Scientist: The target is a DUF3795 domain-containing protein from a Candidatus Lokiarchaeota archaeon.

Target sequence: MDKNLDYRYDAYCGLYCGSCEMLKATKKNELEDVANWKSVGIEGAKCHGCKTNILYEHCRNCQLKKCAQDKNIDFCIECKEYPCLNLEEFRNNPDYPYHIEVYDNMQEIKKEGCNQWLNNQKQRWSCPSCGQEFMWYTLKCEKCGEHVSGYIRPKKKK

Starting minibinder: SAYSPEEIKRRLRAELIEELRRLIAENGGKPQYVSLLRRAQEADENASLSHLVQIVRGIQEAQ

In silico complex, binder last:
Amino acid sequence: MDKNLDYRYDAYCGLYCGSCEMLKATKKNELEDVANWKSVGIEGAKCHGCKTNILYEHCRNCQLKKCAQDKNIDFCIECKEYPCLNLEEFRNNPDYPYHIEVYDNMQEIKKEGCNQWLNNQKQRWSCPSCGQEFMWYTLKCEKCGEHVSGYIRPKKKK
Amino acid sequence: SAYSPEEIKRRLRAELIEELRRLIAENGGKPQYVSLLRRAQEADENASLSHLVQIVRGIQEAQ
Repeated sequence: MDKNLDYRYDAYCGLYCGSCEMLKATKKNELEDVANWKSVGIEGAKCHGCKTNILYEHCRNCQLKKCAQDKNIDFCIECKEYPCLNLEEFRNNPDYPYHIEVYDNMQEIKKEGCNQWLNNQKQRWSCPSCGQEFMWYTLKCEKCGEHVSGYIRPKKKK
Repeated sequence: SAYSPEEIKRRLRAELIEELRRLIAENGGKPQYVSLLRRAQEADENASLSHLVQIVRGIQEAQ
């Protein structure tokens, strides 16, 4: 049985989880290779998407996710307070430049529905020259070398 | 507790370099291990996890 049935690519906040480095590594079984390698710590690194029970540990306490779950809504745009200050701060966080897309994503989800949006997102994160899927921080296609529309990874100290 | 993707890659890269240096010393500079070491050393913070995993798999194939 194909394990892709356990994955969700839509997030409450409008991120597309299908282009996340941790989700993509999980789908490719790359974390298993890392786990067998000496003292490299990967506990809690697996991710099947923000709306699943297998979620990258650093995403488990996301306030946008908790808020949406408490309100029993599927997307932040369904909230009467949308766009709220918490979402605005999330969108404009310079440590995660790809967050900027969430307002456009929310509007597309509202206008065209989640399934059509997911199809469009798969295309958005596929190389226009060769179709190879890329992740949020990819600037050159790993298959054909053409430039793709990912984001520059911000530098972090430590 | 999970490390960030950047920390996972940093740790994996360091372990690969150390292991490849050991393998090279034990195997008289076997070209496959030397090539893999160069690739690990050339990886920077923009390298993908997949790139490092291919080096892991390359070590297994060179055994």

All structures and all shifts in binding here are computed predictions, and none has been checked by measurement.

What happens with p.Tyr3Leu and p.Ile8Tyr in the binder?

Colleague: Predicted affinity decreases sharply. Tyr3, in the opening loop, rests against the target's Gly41, and Ile8, in the first helix, against the target's Ile42. The variant has no reliable pose. Losing an aromatic ring or crowding a snug site could be responsible, but the edits come together, so neither can be singled out.

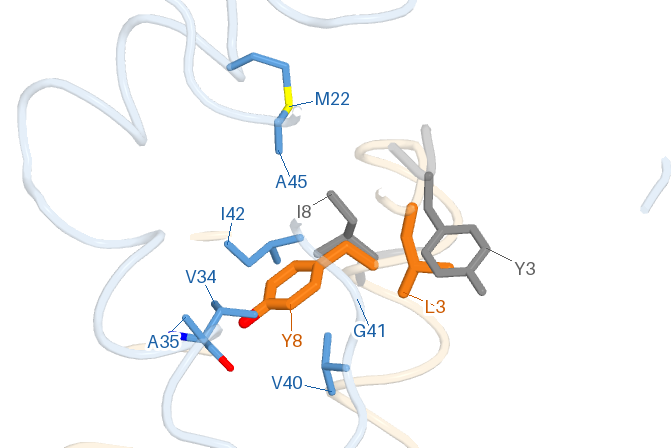
The edits p.Tyr3Leu and p.Ile8Tyr, laid onto the earlier pose near target Val40, Gly41 and Ile42, with old side chains gray, new ones orange and target residues blue. These views use one predicted model apiece and draw its polar contacts as dashes; the description keeps to bonds found in a majority of the models.

Scientist: What about p.Leu16Pro?

Colleague: It is predicted to diminish binding greatly. Leu16 in the first helix lies against the target's Trp37, and with proline no trustworthy complex emerges. Proline lacks the backbone NH that a helix needs, so it probably distorts the helix as well as removing a hydrophobic contact.

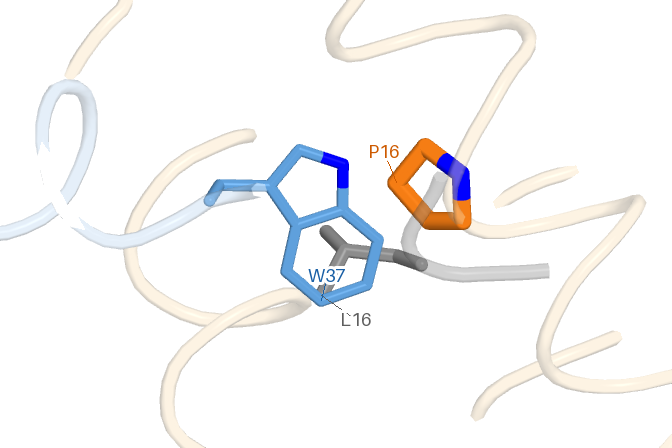
The edit p.Leu16Pro beside target Trp37.

Scientist: And p.Lys9Leu, in the same helix?

Colleague: Predicted affinity increases, making this the best design so far. Lys9 forms a salt bridge with the target's Glu21 but also sits near its positively charged Arg153. Leucine only grazes either one. Meanwhile binder Asn46 and Ala47 gain hydrogen bonds to Arg153, and binder Leu49 meets the target's Met22. Relieving the repulsion seems to be worth more than the salt bridge.

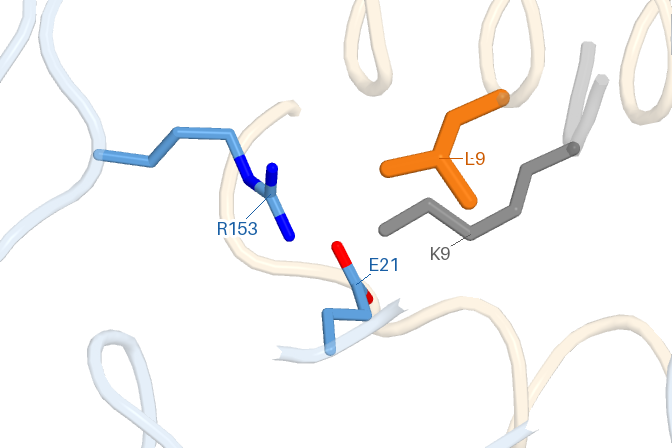
The edit p.Lys9Leu with target Glu21 and Arg153.

Scientist: With Leu9 in place, what does p.Glu6Tyr do?

Colleague: Predicted affinity is essentially unchanged. Glu6, early in the first helix, pairs with the target's Arg153, whereas tyrosine leans on the target's Lys156. That packing, with new target contacts at binder Ala2, may offset the lost salt bridge. Glu6 stays.

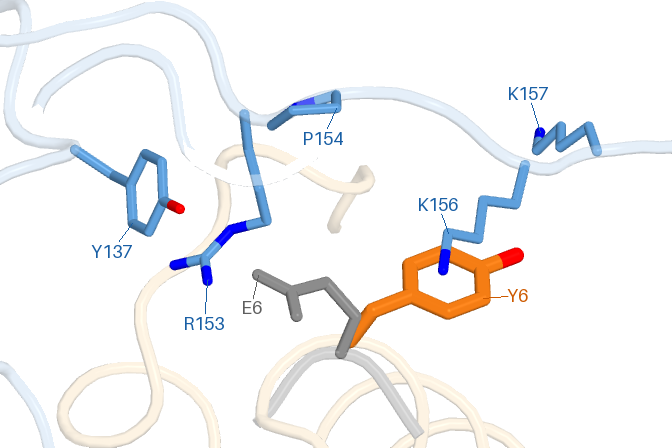
The edit p.Glu6Tyr near target Arg153 and Lys156.

Scientist: How do p.Leu12Ile and p.Asn46His fare together?

Colleague: They are predicted to boost binding, and both carry forward. In the first helix, Ile12 keeps leucine's contacts with target Val34 and Val40 but not Trp37. In a loop, His46 keeps asparagine's hydrogen bond to the backbone of target Arg153 but not Tyr137. Those losses don't explain a gain. Binder Glu6 does add a salt bridge to the target's Lys156, which may help, though neither edit can be credited alone.

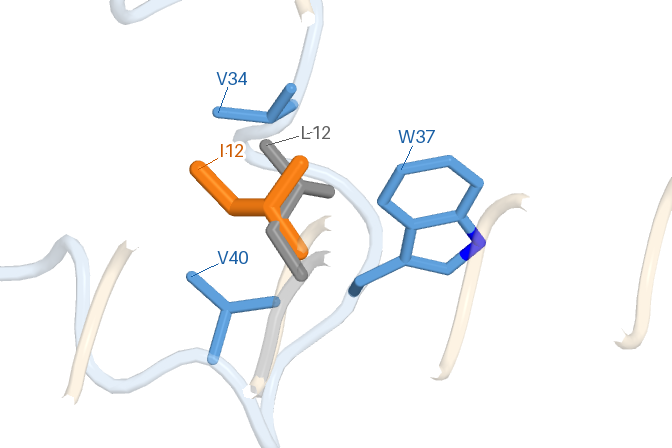
The edit p.Leu12Ile among target Val34, Trp37 and Val40.

Scientist: On that design, what comes of p.Ser1Gly with p.Glu6Tyr?

Colleague: There is a large decrease in predicted affinity. Neither serine nor glycine at the binder's tip holds a steady contact. Glu6 now bridges target Arg153 and Lys156, while tyrosine merely brushes Lys156 and Lys157. Binder Arg11 and Glu15 also lose hydrogen bonds to the target's Ser39. The lost charge pairing is a plausible cause, but this variant can't separate the edits.

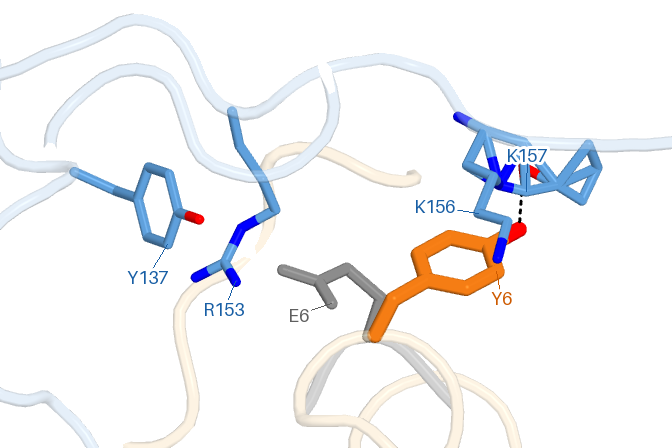
The edit p.Glu6Tyr with target Arg153, Lys156 and Lys157.

Scientist: And p.Ser1Gly with p.Val53Ile?

Colleague: That pair is predicted to diminish binding severely. Val53, in the third helix, sits against target Glu30 and Asp33. The variant adopts a different pose, with Ile53 on target Leu85 and Glu88, and Gly1 just reaching target Lys110. The extra methyl group might fit the original site poorly, but the glycine could equally be responsible.

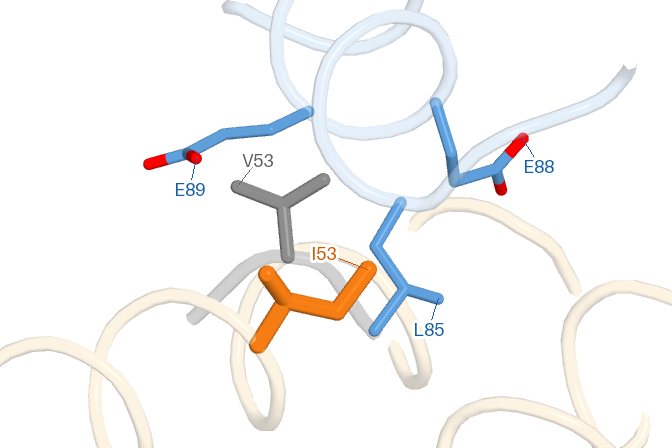
The edit p.Val53Ile near target Leu85, Glu88 and Glu89, with the old binder laid onto the new pose.

Scientist: What about p.Gln60Arg, further along the third helix?

Colleague: Predicted affinity holds about level, and the edit isn't kept. Glutamine hardly reaches the target's Asp33, while arginine forms a salt bridge with it. Such a pair may add little if it is exposed to water, which competes for both charges.

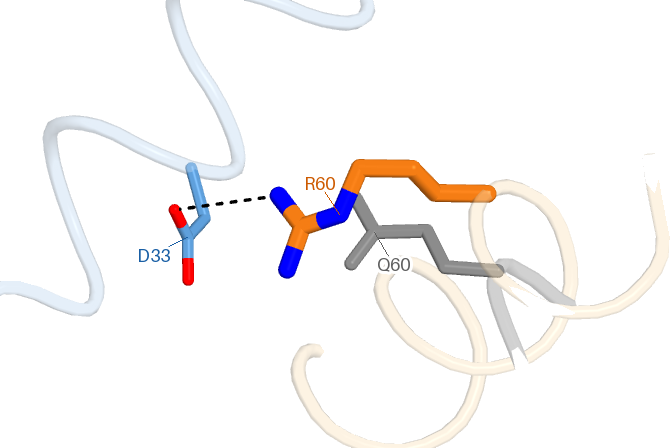
The edit p.Gln60Arg beside target Asp33.

Scientist: What does p.Ser4Pro do in the opening loop?

Colleague: Predicted affinity decreases. Serine only skims target Tyr56 and His58. Proline does settle against His58, but binder Ala2 loses that same residue, and binder Tyr3 loses the target's Val40. A stiffer backbone may make the neighbouring residues harder to seat.

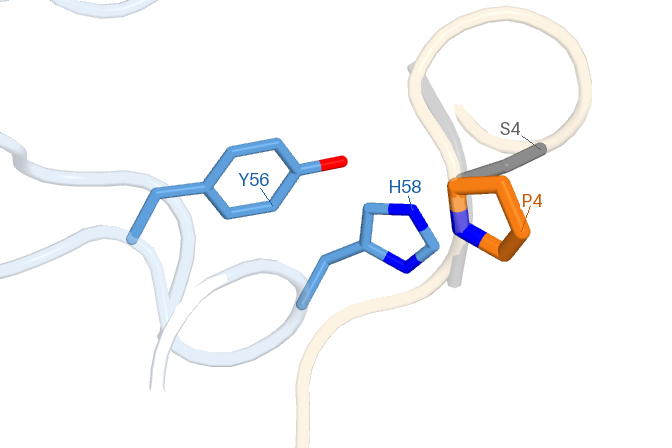
The edit p.Ser4Pro with target Tyr56 and His58.

Scientist: And p.Ser1Gly by itself?

Colleague: It is predicted to diminish binding greatly, and the complex has no dependable pose. Ser1 has no steady partner on the target, so its contacts offer no explanation. Still, this edit alone could account for the drops in both earlier pairs containing it, so those say little about their other edits.

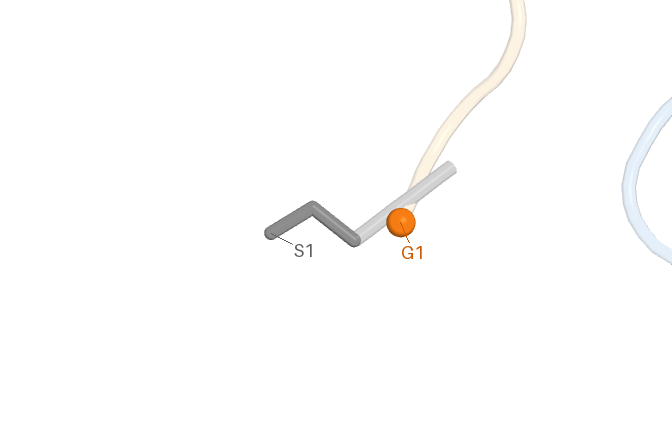
The edit p.Ser1Gly, with no target residue close enough to be drawn.

Scientist: How about p.Leu49Ser with p.Ser50Ala, at the start of the third helix?

Colleague: Predicted affinity decreases steeply, again without a credible pose. Leu49 packs against target Glu21 and Ala25, and Ser50 hydrogen bonds to target Glu30. The edits remove a hydrophobic side chain from one position and a hydroxyl from the next, and either loss could matter.

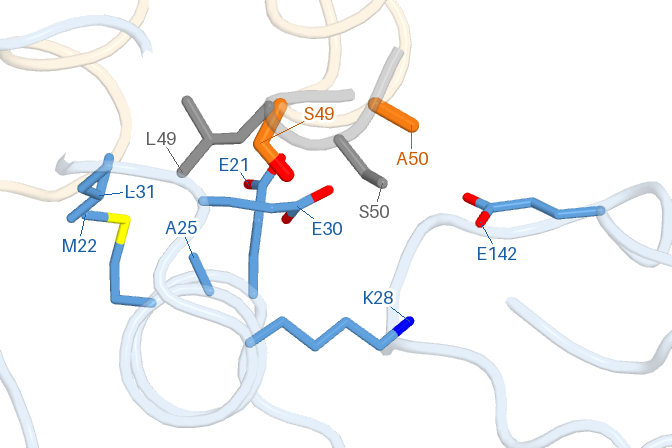
The edits p.Leu49Ser and p.Ser50Ala near target Glu21, Ala25, Lys28 and Glu30.

Scientist: What happens with p.Glu6Tyr plus p.Leu9Lys?

Colleague: The result is a large decrease in predicted affinity. Tyr6 touches the target's Lys156 but gives up the salt bridges to it and to Arg153. Lys9 regains the target's Glu21, along with the like charge near Arg153. Both edits make the binder more positive opposite a basic patch, which probably suits it poorly.

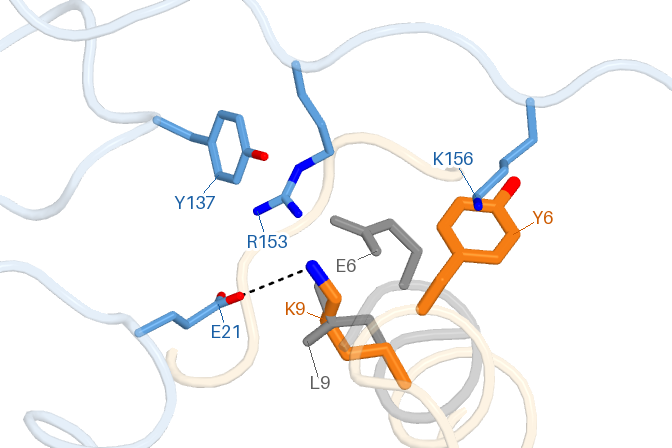
The edits p.Glu6Tyr and p.Leu9Lys with target Glu21, Arg153 and Lys156.

Scientist: And p.Glu6Tyr alone, on the best design so far?

Colleague: This time it is predicted to diminish binding strongly. Tyrosine again lies against the target's Lys156, and the binder's hydrogen bonds to target Ser39 disappear. The same edit was neutral before Ile12 and His46 arrived. Since then Glu6 has gained its salt bridge to Lys156, so there may simply be more to lose.

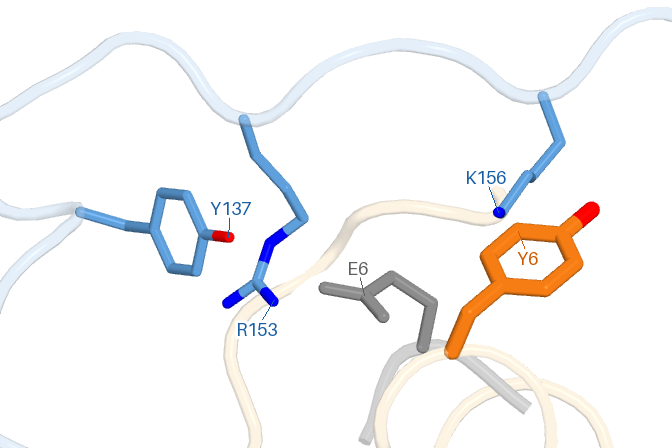
The edit p.Glu6Tyr near target Tyr137, Arg153 and Lys156.

Scientist: What about p.Leu9Lys alone?

Colleague: Predicted affinity decreases. Lysine restores the salt bridge to the target's Glu21 but brings its charge back beside Arg153, and binder Glu6 loses its bridge to the target's Lys156. As leucine scarcely touches the target, its advantage probably lies in being uncharged.

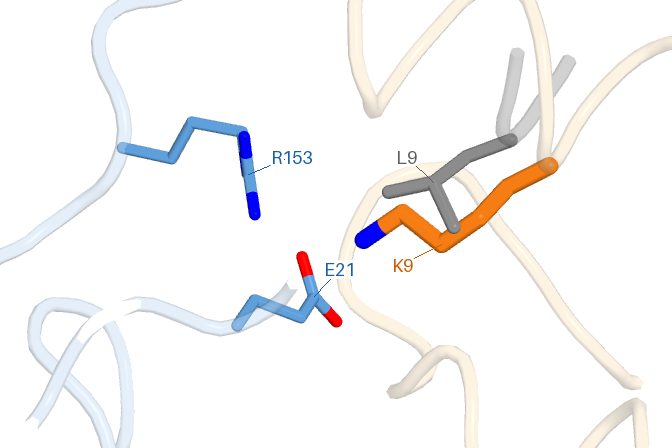
The edit p.Leu9Lys with target Glu21 and Arg153.

Scientist: What does p.Ile8Val do?

Colleague: It is predicted to diminish binding. Isoleucine reaches target Ile42 and Tyr56, while valine, a carbon shorter, keeps only Ile42. Binder Tyr3 also slips off the target's Val40. The smaller side chain seems to underfill this hydrophobic site.

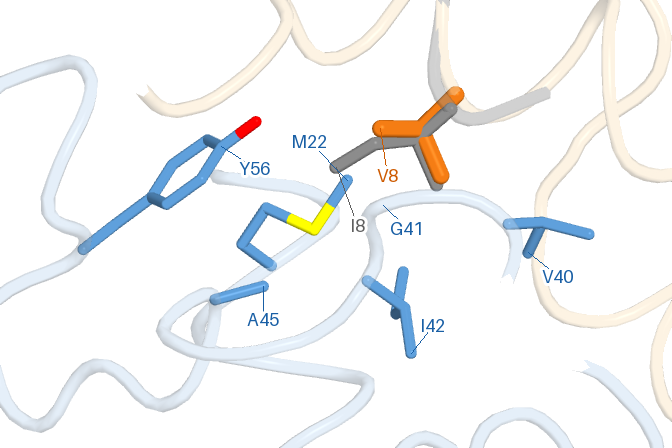
The edit p.Ile8Val near target Ile42 and Tyr56.

Scientist: And p.Glu15Ala with p.Gln54Arg?

Colleague: Predicted affinity barely moves, so neither is adopted. In the first helix, Ala15 keeps glutamate's contact with the target's Trp37 but loses its hydrogen bond to Ser39. In the third, Gln54 just grazes the target's Glu30, whereas arginine forms a salt bridge with its Glu142. The effects may cancel, or both may be small.

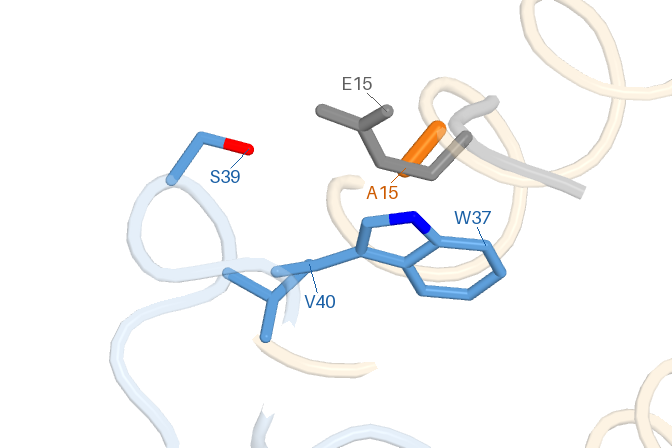
The edit p.Glu15Ala with target Trp37, Ser39 and Val40.

Scientist: How does p.Ser1Gly fare with p.Val56Leu?

Colleague: Predicted affinity increases, and this becomes the best design so far. In the third helix, Val56 touches target Asp33 and Trp37, while leucine keeps only Trp37. Gly1 lightly meets target Gly41, Glu43 and Glu57. Binder Ala2 shifts from packing against target Glu57 and His58 to Gly44 and Ala45, and makes a backbone hydrogen bond with Glu43.

Since p.Ser1Gly alone sharply lowers predicted affinity, Leu56 makes the difference in that comparison, perhaps by sitting better on the tryptophan ring. It isn't tested alone, so whether the glycine helps here is unknown.

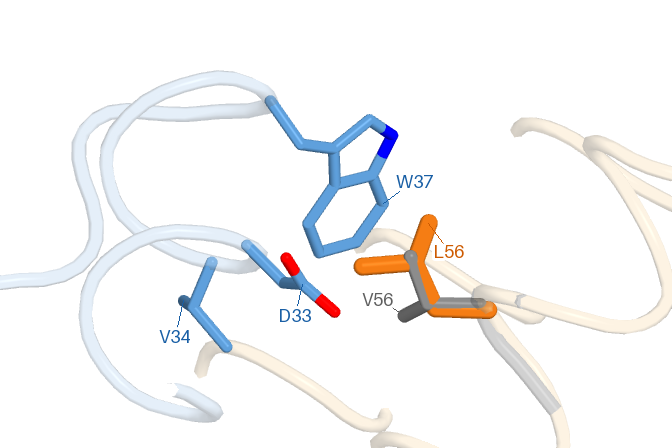
The edit p.Val56Leu with target Asp33, Val34 and Trp37.

Scientist: Keeping both, what about p.Tyr3Phe with p.Ser50Lys?

Colleague: Together they are predicted to diminish binding. Phe3 still touches the target's Gly41 but loses tyrosine's backbone hydrogen bond to it and the contact with Val40. Lys50 trades serine's hydrogen bonds to target Lys28 and Glu30 for a salt bridge to Glu142, placing a positive charge near Lys28. Either edit could be the cause.

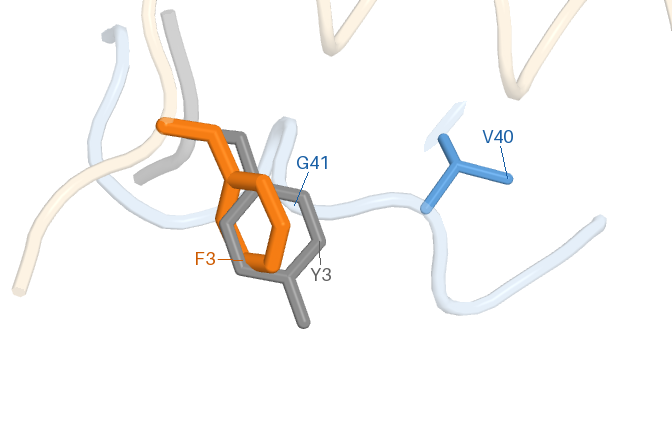
The edit p.Tyr3Phe beside target Val40 and Gly41.

Scientist: And p.Tyr3Thr?

Colleague: Predicted affinity decreases. Threonine keeps the backbone hydrogen bond to the target's Tyr56 but loses Val40 and Gly41, and binder Ala2 leaves target Glu43, Gly44 and Ala45. Tyrosine's large side chain appears to help seat the binder's opening loop against this target loop.

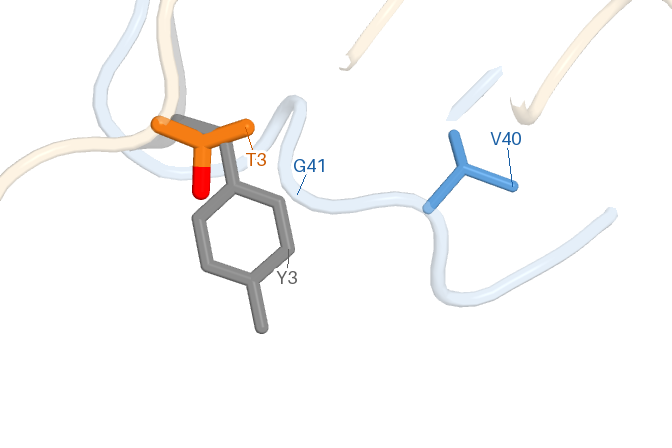
The edit p.Tyr3Thr beside target Val40 and Gly41.

Scientist: Which design is best overall?

Colleague: The one carrying p.Ser1Gly, p.Lys9Leu, p.Leu12Ile, p.Asn46His and p.Val56Leu. Its predicted affinity is far above the starting design's, and its interface is modelled with confidence.

Final sequence: GAYSPEEILRRIRAELIEELRRLIAENGGKPQYVSLLRRAQEADEHASLSHLVQILRGIQEAQ

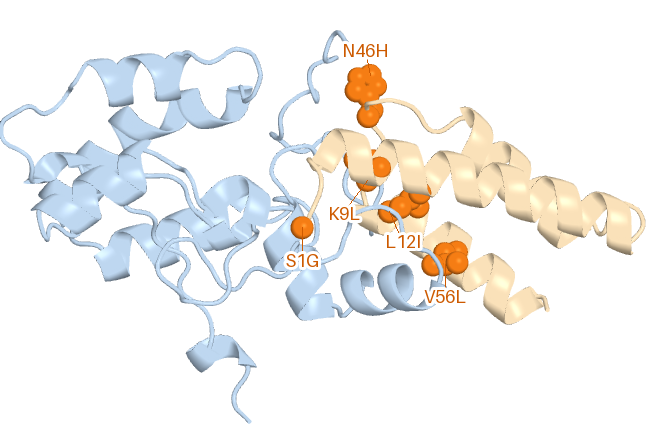
The whole final complex, with the target pale blue, the binder pale orange and side chains that differ from the start as orange spheres.

Scientist: So what does this target want from a binder?

Colleague: The predictions favor hydrophobic cover for the target's Trp37, supplied by binder Ile12, Leu16 and Leu56, with Ile12 also reaching target Val34 and Val40. Along the target loop from Val40 to Ala45, they favor tyrosine at binder position 3, isoleucine at 8, and backbone hydrogen bonds from Ala2 and Tyr3.

Facing the target's basic Arg153 and Lys156, they favor glutamate at binder position 6 and an uncharged residue at 9, although in the final model Glu6 only packs against Lys156. Binder Glu45 pairs with the target's Lys155. In the third helix, Leu49 rests on target Glu21, the hydroxyl of Ser50 bonds to target Lys28 and Glu30, and Arg57 pairs with target Asp33, though none of these positions is tested singly.

The predictions disfavor proline at binder positions 4 and 16, smaller side chains at 3 and 8, and positive charge near the target's Arg153. Added arginine salt bridges from the third helix bring no clear predicted gain. Gly1 is favored only in company with Leu56, so an edit is best judged in the design that will carry it.